# An antibody Fv against an archaeal RNA polymerase subunit domain

The starting design is an antibody Fv, with heavy and light chains each numbered sequentially. Its target is the DNA-directed RNA polymerase M/15kDa subunit domain-containing protein from a Candidatus Bathyarchaeota archaeon, possibly just one domain of it. All structures and outcomes here come from computational prediction, not laboratory measurement.

Target sequence: MPIYYCPECGGELKYESSTKLYVCKACGRVYGFEELKTTREKFLKSIMESDEEKKKKQRKEMVKWWLSKKSGEESS

Starting design: VH: QVQLQQSGPELVKPGASVKISCKASGYTFTDYSMNWVKQRPGQGLEWIGRISPGRGITNYSEKFKGKATLTADKSSSTAYMHLSSLTSVDSAVYFCARNSSSRISLTAMGYWGQGTSVTVSS VL: DILLTQSPAILSVSPGERVSLSCRASQSVEQLLHWYQQRTNGSPRPLIKYASVLVSGIPSRFSGSGSGTDFTLNINSVESEDIADYFCQQVFYGPYTFGAGTKLELK

A model of the two together, with the target as the first chain:
């Protein structure tokens, strides 16, 4: 039986067969299986979006620098 | 500068116990989880468990329940691992390792101690 | 427990070569897989987190890819300082588990 850890606090989740829910032994937070899956997907998406935001920021600054140098060469 | 300084090598007889320390500096000790990892030649790395001093949470790999006990002293920023009833299979290098972020689960182990060698000799 | 199988066990290369190290999980761990480097007599250090995110301070010659069960660590031009053992780790299920490692050595 795989062990799930609480996405929020890290405590061990206990499956309660009567309710079909996962309950954190440490913080008491309750998850359905679909909710656990969705919470992990949101976490991963947040990490991937942060990387893309960093890359966009770097690209934006590089383009801004290039446009600054190009405008010094071009009249408009 | 996050640093984790572990206690020195241990040479012990079968049946004895050891307590390994991991002194943390360069960060707020209670904000991060501390993991413990065992390494034997040819056996790779085994996760023993973790302690989250700020939240009072411990997690153990089932293999190490009854073998390892994890504690922490907040006032000295020191994590401890007690290993009991030592046998030859417990001979290994043991690492403490802090999570990369204050998130307790799903994160990499970002900072590692230098390792503590435990040798159990008959 | 989730088994992580790393291959090859030992990889011999010349400086400048591109290498790929494999990690295969017995069940899907999605992207919750991390890679570590351990030099001789050293402690592990993280290289790649979440399958593909390069750790701050790690050279850009390192990259990671994959999701689910099949993962790859790439070094696009091996340097002598890259001689080490490489481990994958899953954090999707407890207990967390590591692969047995790949030893990267020079020819």
């Amino acid at each position: 039986m795989p062990i799930y850890y609480c996405p929020e606090c890290g405590g061990e989740l206990k499956y309660e067969s009567s309710t079909k829910l996962y309950v954190c032994k440490a913080c008491g937070r309750v998850y359905g299986f679909e909710e656990l899956k969705t919470t992990r997907e949101k976490f991963l998406k947040s990490i991937m979006e942060s990387d893309e935001e960093k890359k966009k920021k770097q690209r934006k600054e590089m383009v801004k620098w290039w446009l600054s140098k190009k405008s010094g060469e071009e009249s408009s | 500068q996050v640093q984790l300084q572990q206690s020195g090598p241990e040479l012990v007889k079968p049946g004895a116990s050891v307590k390994i320390s991991c002194k943390a500096s360069g960060y707020t000790f209670t904000d991060y989880s501390m993991n413990w990892v065992k390494q034997r030649p040819g056996q790779g790395l085994e996760w023993i468990g973790r302690i989250s001093p700020g939240r009072g949470i411990t997690n153990y790999s089932e293999k190490f329940k009854g073998k390892a006990t994890l504690t922490a002293d907040k006032s000295s920023s020191t994590a401890y691992m007690h290993l009991s009833s030592l046998t030859s299979v417990d001979s290994a290098v043991y690492f403490c390792a802090r999570n990369s972020s204050s998130r307790i689960s799903l994160t990499a182990m970002g900072y590692w101690g230098q390792g503590t060698s435990v040798t159990v000799s008959s | 427990d989730i088994l992580l199988t790393q291959s090859p066990a030992i990889l011999s290369v010349s400086p400048g070569e591109r290498v790929s190290l494999s990690c295969r999980a017995s069940q899907s761990v999605e992207q919750l897989l991390h890679w570590y480097q351990q030099r001789t007599n050293g402690s592990p250090r993280p290289l790649i987190k979440y399958a593909s995110v390069l750790v701050s301070g790690i050279p850009s010659r390192f990259s990671g890819s994959g999701s689910g069960t099949d993962f790859t660590l790439n070094i696009n031009s091996v340097e002598s300082e890259d001689i080490a053992d490489y481990f994958c780790q899953q954090v999707f299920y407890g207990p967390y588990t590591f692969g047995a490692g790949t030893k990267l050595e020079l020819k």

The Fv sits across two parts of the target. On the N-terminal loops, heavy CDR-H2 and CDR-H3 hydrogen bond to the backbone between target C6 and G10, while light CDR-L3 lies along target P2 to Y5. On the helical surface, light L32, Y50 and F92 and heavy R103 and L106 together cover target R40, F43, L44 and I47.

## The light chain's binding face

Problem: In trial 1, what does light Y93V do in CDR-L3?

Solution: The modelled interaction gets much stronger, and this becomes the working design. Valine rests against target P2 and Y4, just as tyrosine does. Elsewhere, heavy L106 reaches target R40, and the backbone of light L54 hydrogen bonds to target K55. A compact side chain may let the Fv settle more closely.

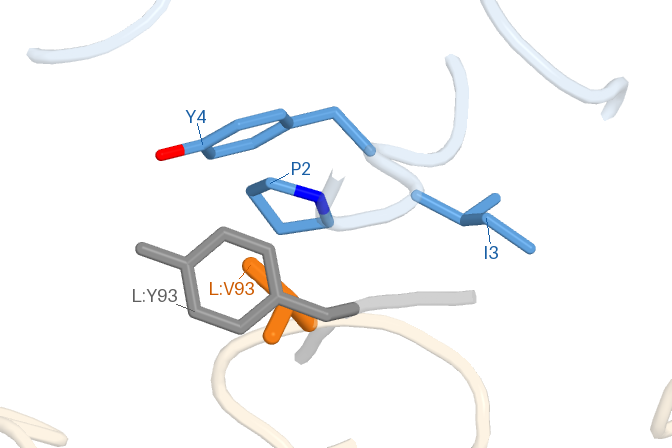
Light Y93V beside target P2, I3 and Y4, with the old side chain gray, the new one orange and target residues blue. Here and below, any dashes link polar atoms that lie close in one sampled model; a bond that most other predictions lack is treated as absent in the text.

Problem: How does light K49H, a framework edit, fare in trial 2?

Solution: Predicted binding is reduced. Lysine forms a salt bridge with target D51, which the shorter, mostly neutral histidine only grazes. Light E30 gains a salt bridge to target R40, but hydrogen bonds to target G10, R40 and K55 disappear, so the cost may extend beyond the lost charge.

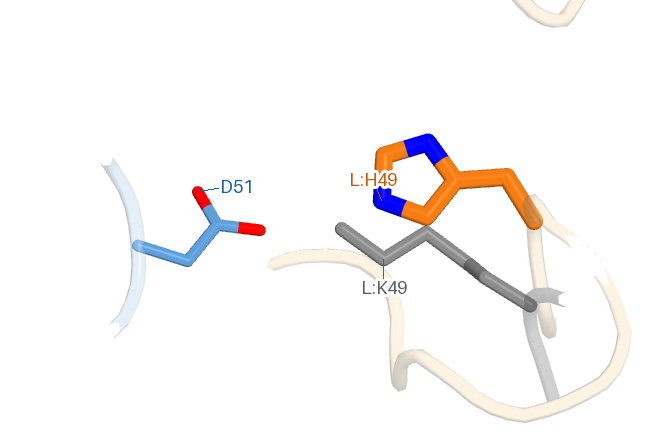
Light K49H beside target D51.

Problem: Trial 3 makes light Y50M in CDR-L2. What follows?

Solution: The variant is expected to be a weaker binder. In the working design, tyrosine spreads across target L44, I47 and M48, whereas methionine reaches only L44. A broad ring probably covers this hydrophobic helix face better than a narrow, flexible chain.

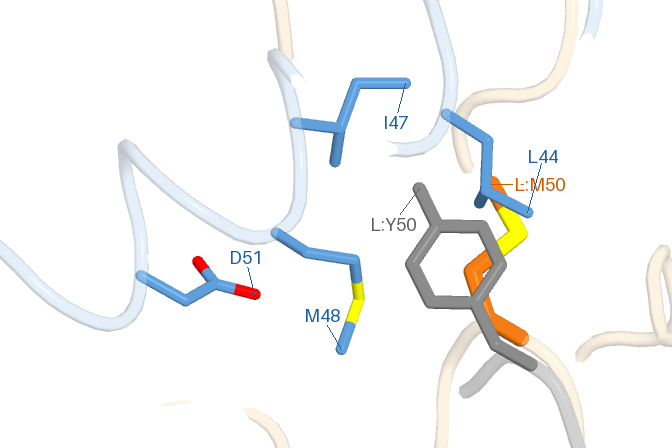
Light Y50M with target L44, I47, M48 and D51.

Problem: What is the effect of light Y96V, in CDR-L3, in trial 4?

Solution: The edit is predicted to destabilize the complex. Tyrosine leans on target Y5, while valine has no lasting contact with the target, presumably because it is too short. Light L32 also loses target L44, and light L54 loses K55.

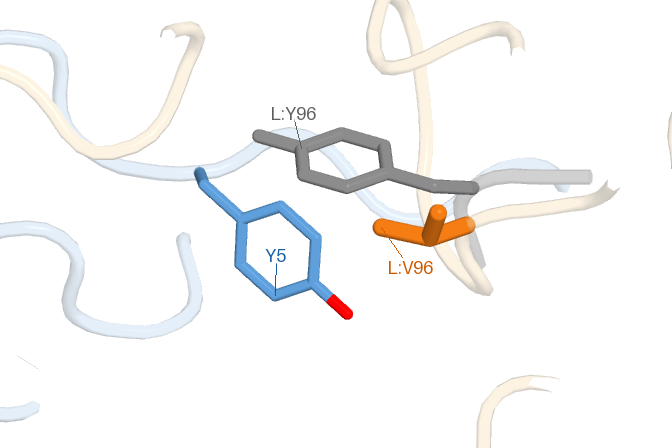
Light Y96V near target Y5.

Problem: And light Y96W, in trial 5?

Solution: The modelled interaction gets far weaker. Tryptophan still meets target Y5, but the Fv shifts. Light Q31 and Y50 gain helix contacts, while the links of heavy L106 to target R40, light K49 to D51 and light L54 to K55 break. The larger ring seems to fit only by displacing the binder.

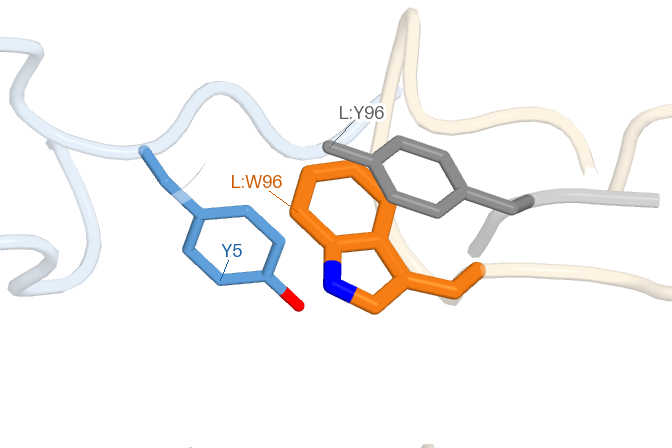
Light Y96W near target Y5.

Problem: Trial 6 adds a methyl group to CDR-L3 with light G94A. What happens?

Solution: Predicted binding is sharply reduced. Glycine makes a backbone-to-backbone hydrogen bond with target I3, and with alanine no reliable pose emerges. This close approach may leave no room for a side chain, or may need a backbone shape that glycine adopts most easily.

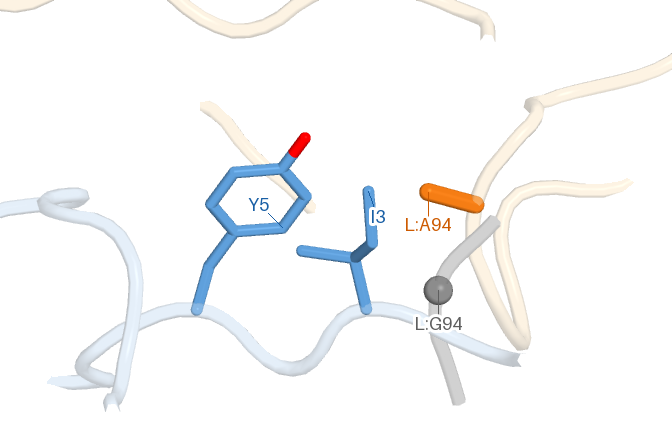
Light G94A with target I3 and Y5.

Problem: How does light G94V compare with the working design in trial 7?

Solution: It is far inferior by the score. The placement of the Fv is again uncertain, so no new contacts can be described. Together with alanine, this suggests that pairing with the backbone of target I3 depends on glycine.

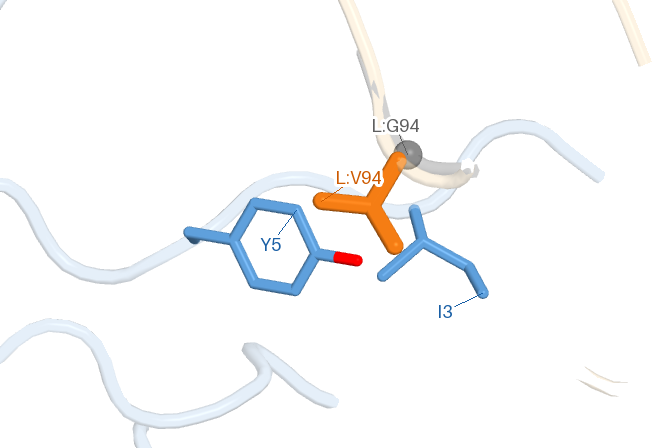
Light G94V with target I3 and Y5, the variant laid onto the earlier design's pose.

## The heavy chain loops

Problem: What does heavy N59P do to CDR-H2 in trial 8?

Solution: Predicted binding is essentially unchanged, and the edit is not kept. Asparagine touches target Y5 and hydrogen bonds to the backbone of G10. Proline retains only the Y5 contact, and heavy L106 loses target R40. Heavy W47 now meets Y5 too, which may compensate.

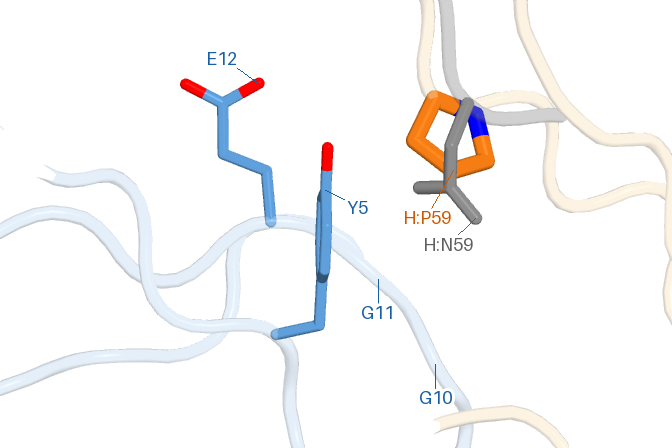
Heavy N59P with target Y5, G10, G11 and E12.

Problem: Trial 9 places heavy S101T in CDR-H3. How does it fare?

Solution: The modelled interaction stays about as strong, so serine remains. Neither residue holds a steady contact with the target. Light Q31, Y50 and V53 gain helix contacts while the bonds to target D51 and K55 lapse, with no evident net effect.

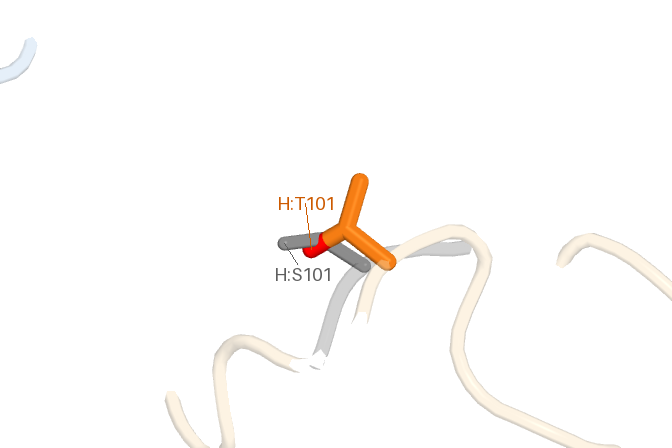
Heavy S101T, with the old binder laid onto the new pose and no target residue close enough to draw.

Problem: What comes of reversing a CDR-H3 charge with heavy R103E in trial 10?

Solution: The variant is about level by the score and is set aside. Arginine lies against target F43, whereas glutamate finds no regular partner. Heavy L106 loses target R40, and light L54 loses K55. Apparently neither the positive charge nor this residue's F43 contact contributes much.

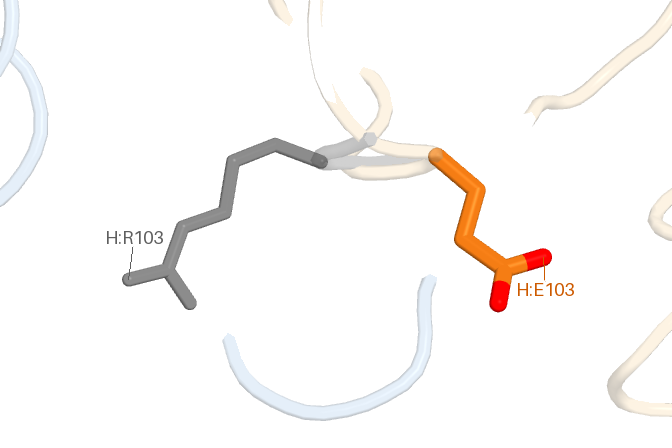
Heavy R103E, with the old binder laid onto the new pose and no target residue near enough to show.

## CDR-L3 and CDR-H3

Problem: Trial 11 puts a ring into CDR-L3 with light V93F. What results?

Solution: The modelled interaction gets weaker. Phenylalanine touches target P2 and Y4, as valine does, but heavy L106 loses target R40. That contact is also absent with the original tyrosine, hinting that a ring here alters how the Fv sits.

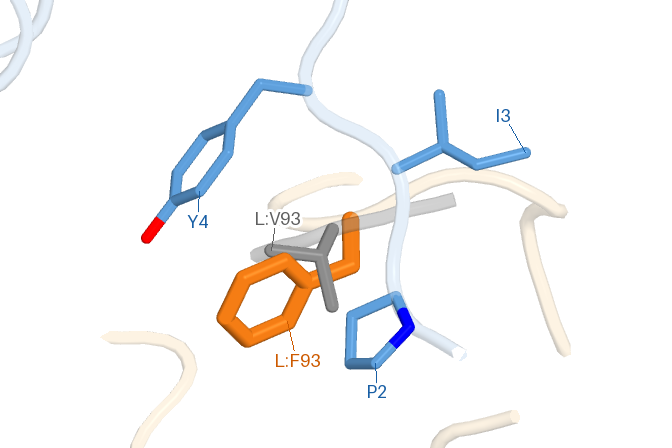
Light V93F beside target P2, I3 and Y4.

Problem: What about the neighboring edit, light F92V, in trial 12?

Solution: This design is expected to be a weaker binder. With phenylalanine, the backbone hydrogen bonds to target R40; valine merely rests against R40. Light E30 gains a salt bridge to R40 and heavy W47 reaches target Y5, but the bonds to target D51 and K55 go. The ring may help position the backbone.

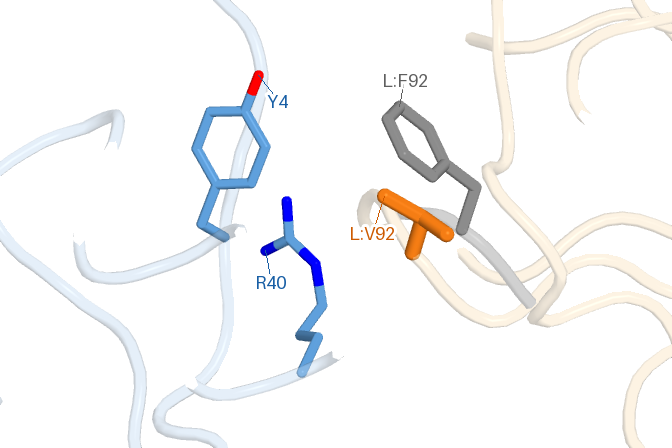
Light F92V with target Y4 and R40.

Problem: In trial 13, how does heavy S105N in CDR-H3 affect the complex?

Solution: It is predicted to stabilize the complex and joins the working design. Serine's initial hydrogen bond to the backbone of target C6 is no longer steady by this stage, and the longer asparagine restores it, plausibly through better reach. Light Q31 gains target L44, and light Y50 gains F43. The improvement comes despite heavy I57 losing target C9, heavy L106 losing R40 and light K49 losing its salt bridge.

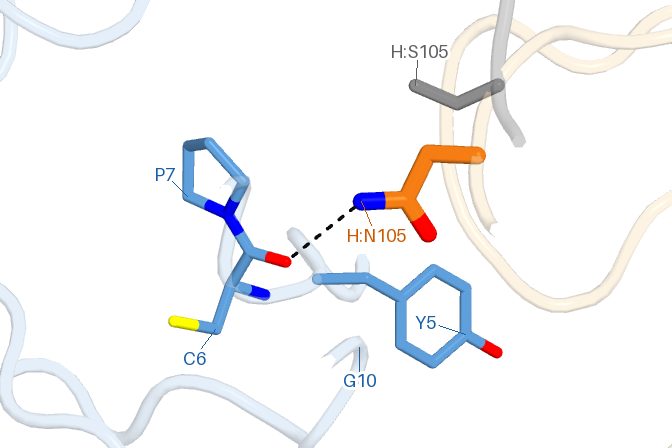
Heavy S105N with target Y5, C6, P7 and G10.

Problem: Trial 14 repeats light V93F, now alongside heavy N105. What happens?

Solution: Predicted binding is about unchanged, and valine stays. Both residues contact target P2 and Y4. Target R40 trades its hydrogen bond with light F92 for a salt bridge with light E30, and light Q31 reaches target M48. The ring's cost appears to depend on the surrounding design.

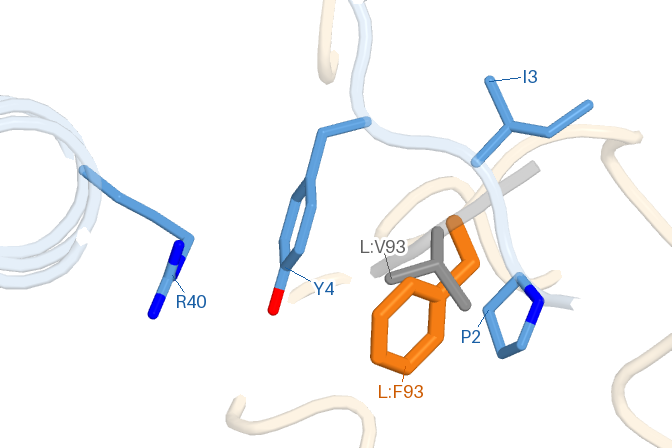
Light V93F with target P2, I3, Y4 and R40.

## The light chain against the helices

Problem: What does light L32Y do in CDR-L1 in trial 15?

Solution: Predicted binding is improved, and the edit is carried forward. Leucine touches only target L44. Tyrosine covers both F43 and L44 and hydrogen bonds to the backbone of R40, so its ring and hydroxyl both seem useful. Heavy L106 regains target R40, while heavy R50 meets target Y5 and heavy N105 bonds to that residue's backbone.

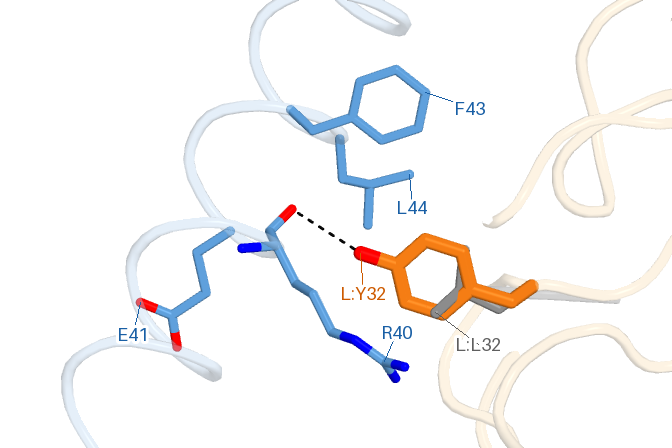
Light L32Y with target R40, E41, F43 and L44.

Problem: How does light V53L in CDR-L2 fare in trial 16?

Solution: The modelled interaction is about as strong as before, so the working design stands. Leucine meets the same target residues as valine, M48 and D51, while light Y32 loses its packing against target F43 and L44. The extra carbon brings no apparent benefit.

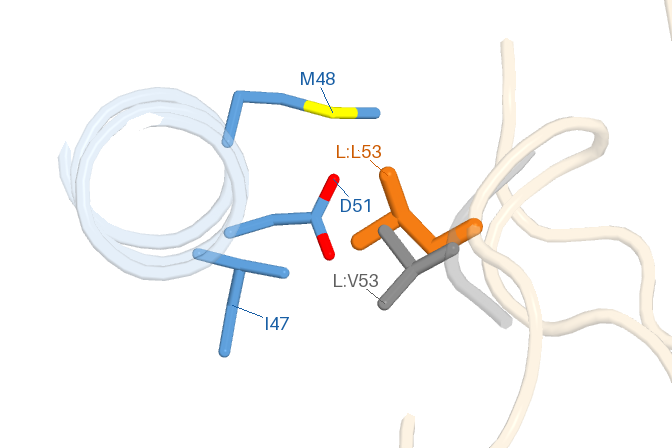
Light V53L with target I47, M48 and D51.

## CDR-H2 against the N-terminal loops

Problem: Trial 17 adds a positive charge with heavy N59K. What is the effect?

Solution: The variant is expected to be a much weaker binder. Lysine keeps the target Y5 contact and forms a salt bridge with E12, but gives up the hydrogen bond to G10. Heavy N105 also loses its bond to the Y5 backbone. Since proline drops the G10 bond at no evident cost, lysine's length or charge is the likelier trouble.

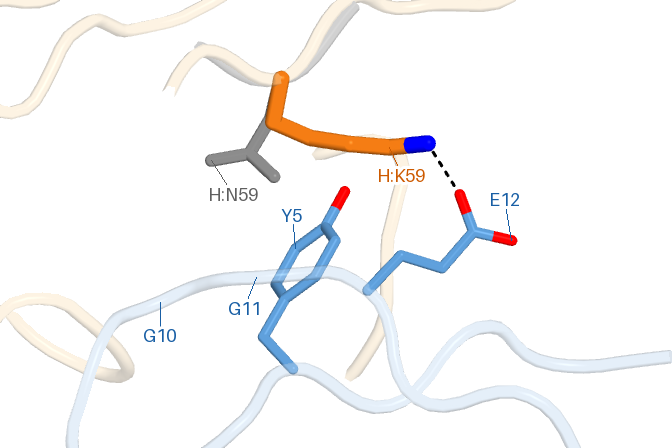
Heavy N59K with target Y5, G10, G11 and E12.

Problem: And heavy N59Y, in trial 18?

Solution: The edit is predicted to destabilize the complex greatly. Tyrosine leaves target Y5, lies on G10 and G11, and hydrogen bonds to the G11 backbone in place of G10. Heavy I57 gains target A26, but heavy R55 loses its bond to E8. As with lysine, a large side chain seems to disturb neighboring backbone bonds.

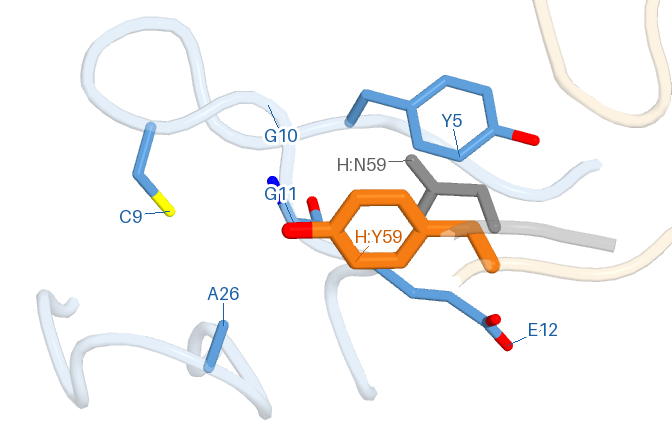
Heavy N59Y with target Y5, C9, G10, G11, E12 and A26.

## The resulting interface

The best design comes from trial 15 and carries light Y93V, heavy S105N and light L32Y. Its interface is confidently modelled, and it is expected to be a far stronger binder than the starting design.

Final design: VH: QVQLQQSGPELVKPGASVKISCKASGYTFTDYSMNWVKQRPGQGLEWIGRISPGRGITNYSEKFKGKATLTADKSSSTAYMHLSSLTSVDSAVYFCARNSSSRINLTAMGYWGQGTSVTVSS VL: DILLTQSPAILSVSPGERVSLSCRASQSVEQYLHWYQQRTNGSPRPLIKYASVLVSGIPSRFSGSGSGTDFTLNINSVESEDIADYFCQQVFVGPYTFGAGTKLELK

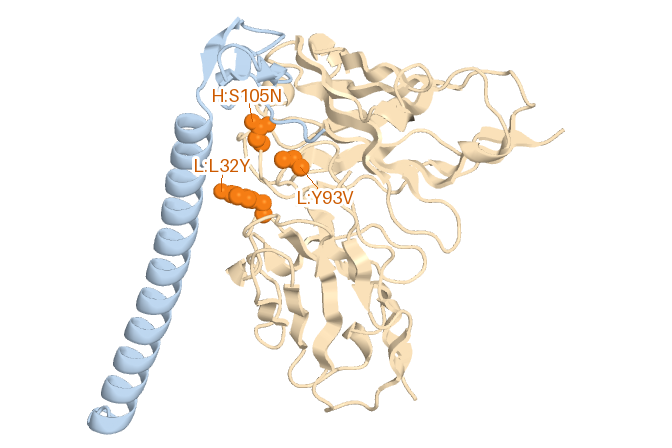
The whole final complex, with the target pale blue, the binder pale orange and side chains that differ from the start as orange spheres.

## What this target wants

On the N-terminal loops, the predictions favor backbone hydrogen bonds and closely fitted side chains. Light G94 pairs with target I3, heavy N105 bonds to Y5 and C6, and heavy R50 and R55 bond to G10 and E8. Around them, the preferred residues are a compact valine at light 93, a tyrosine at light 96 against target Y5, and a small residue such as asparagine at heavy 59.

On the helices, the predictions favor aromatic residues: light Y32 over target F43 and L44 with a hydrogen bond to R40, light Y50 over F43 and I47, and light F92 beside R40. Lysine is preferred to histidine at light 49, although its salt bridge is not essential. Heavy 101, heavy 103 and light 53 each tolerate the one substitution tried.

The predictions argue against a side chain at light 94, a much smaller or larger residue at light 96, loss of the rings at light 50 and 92, and bulk at heavy 59, even when it brings a new salt bridge.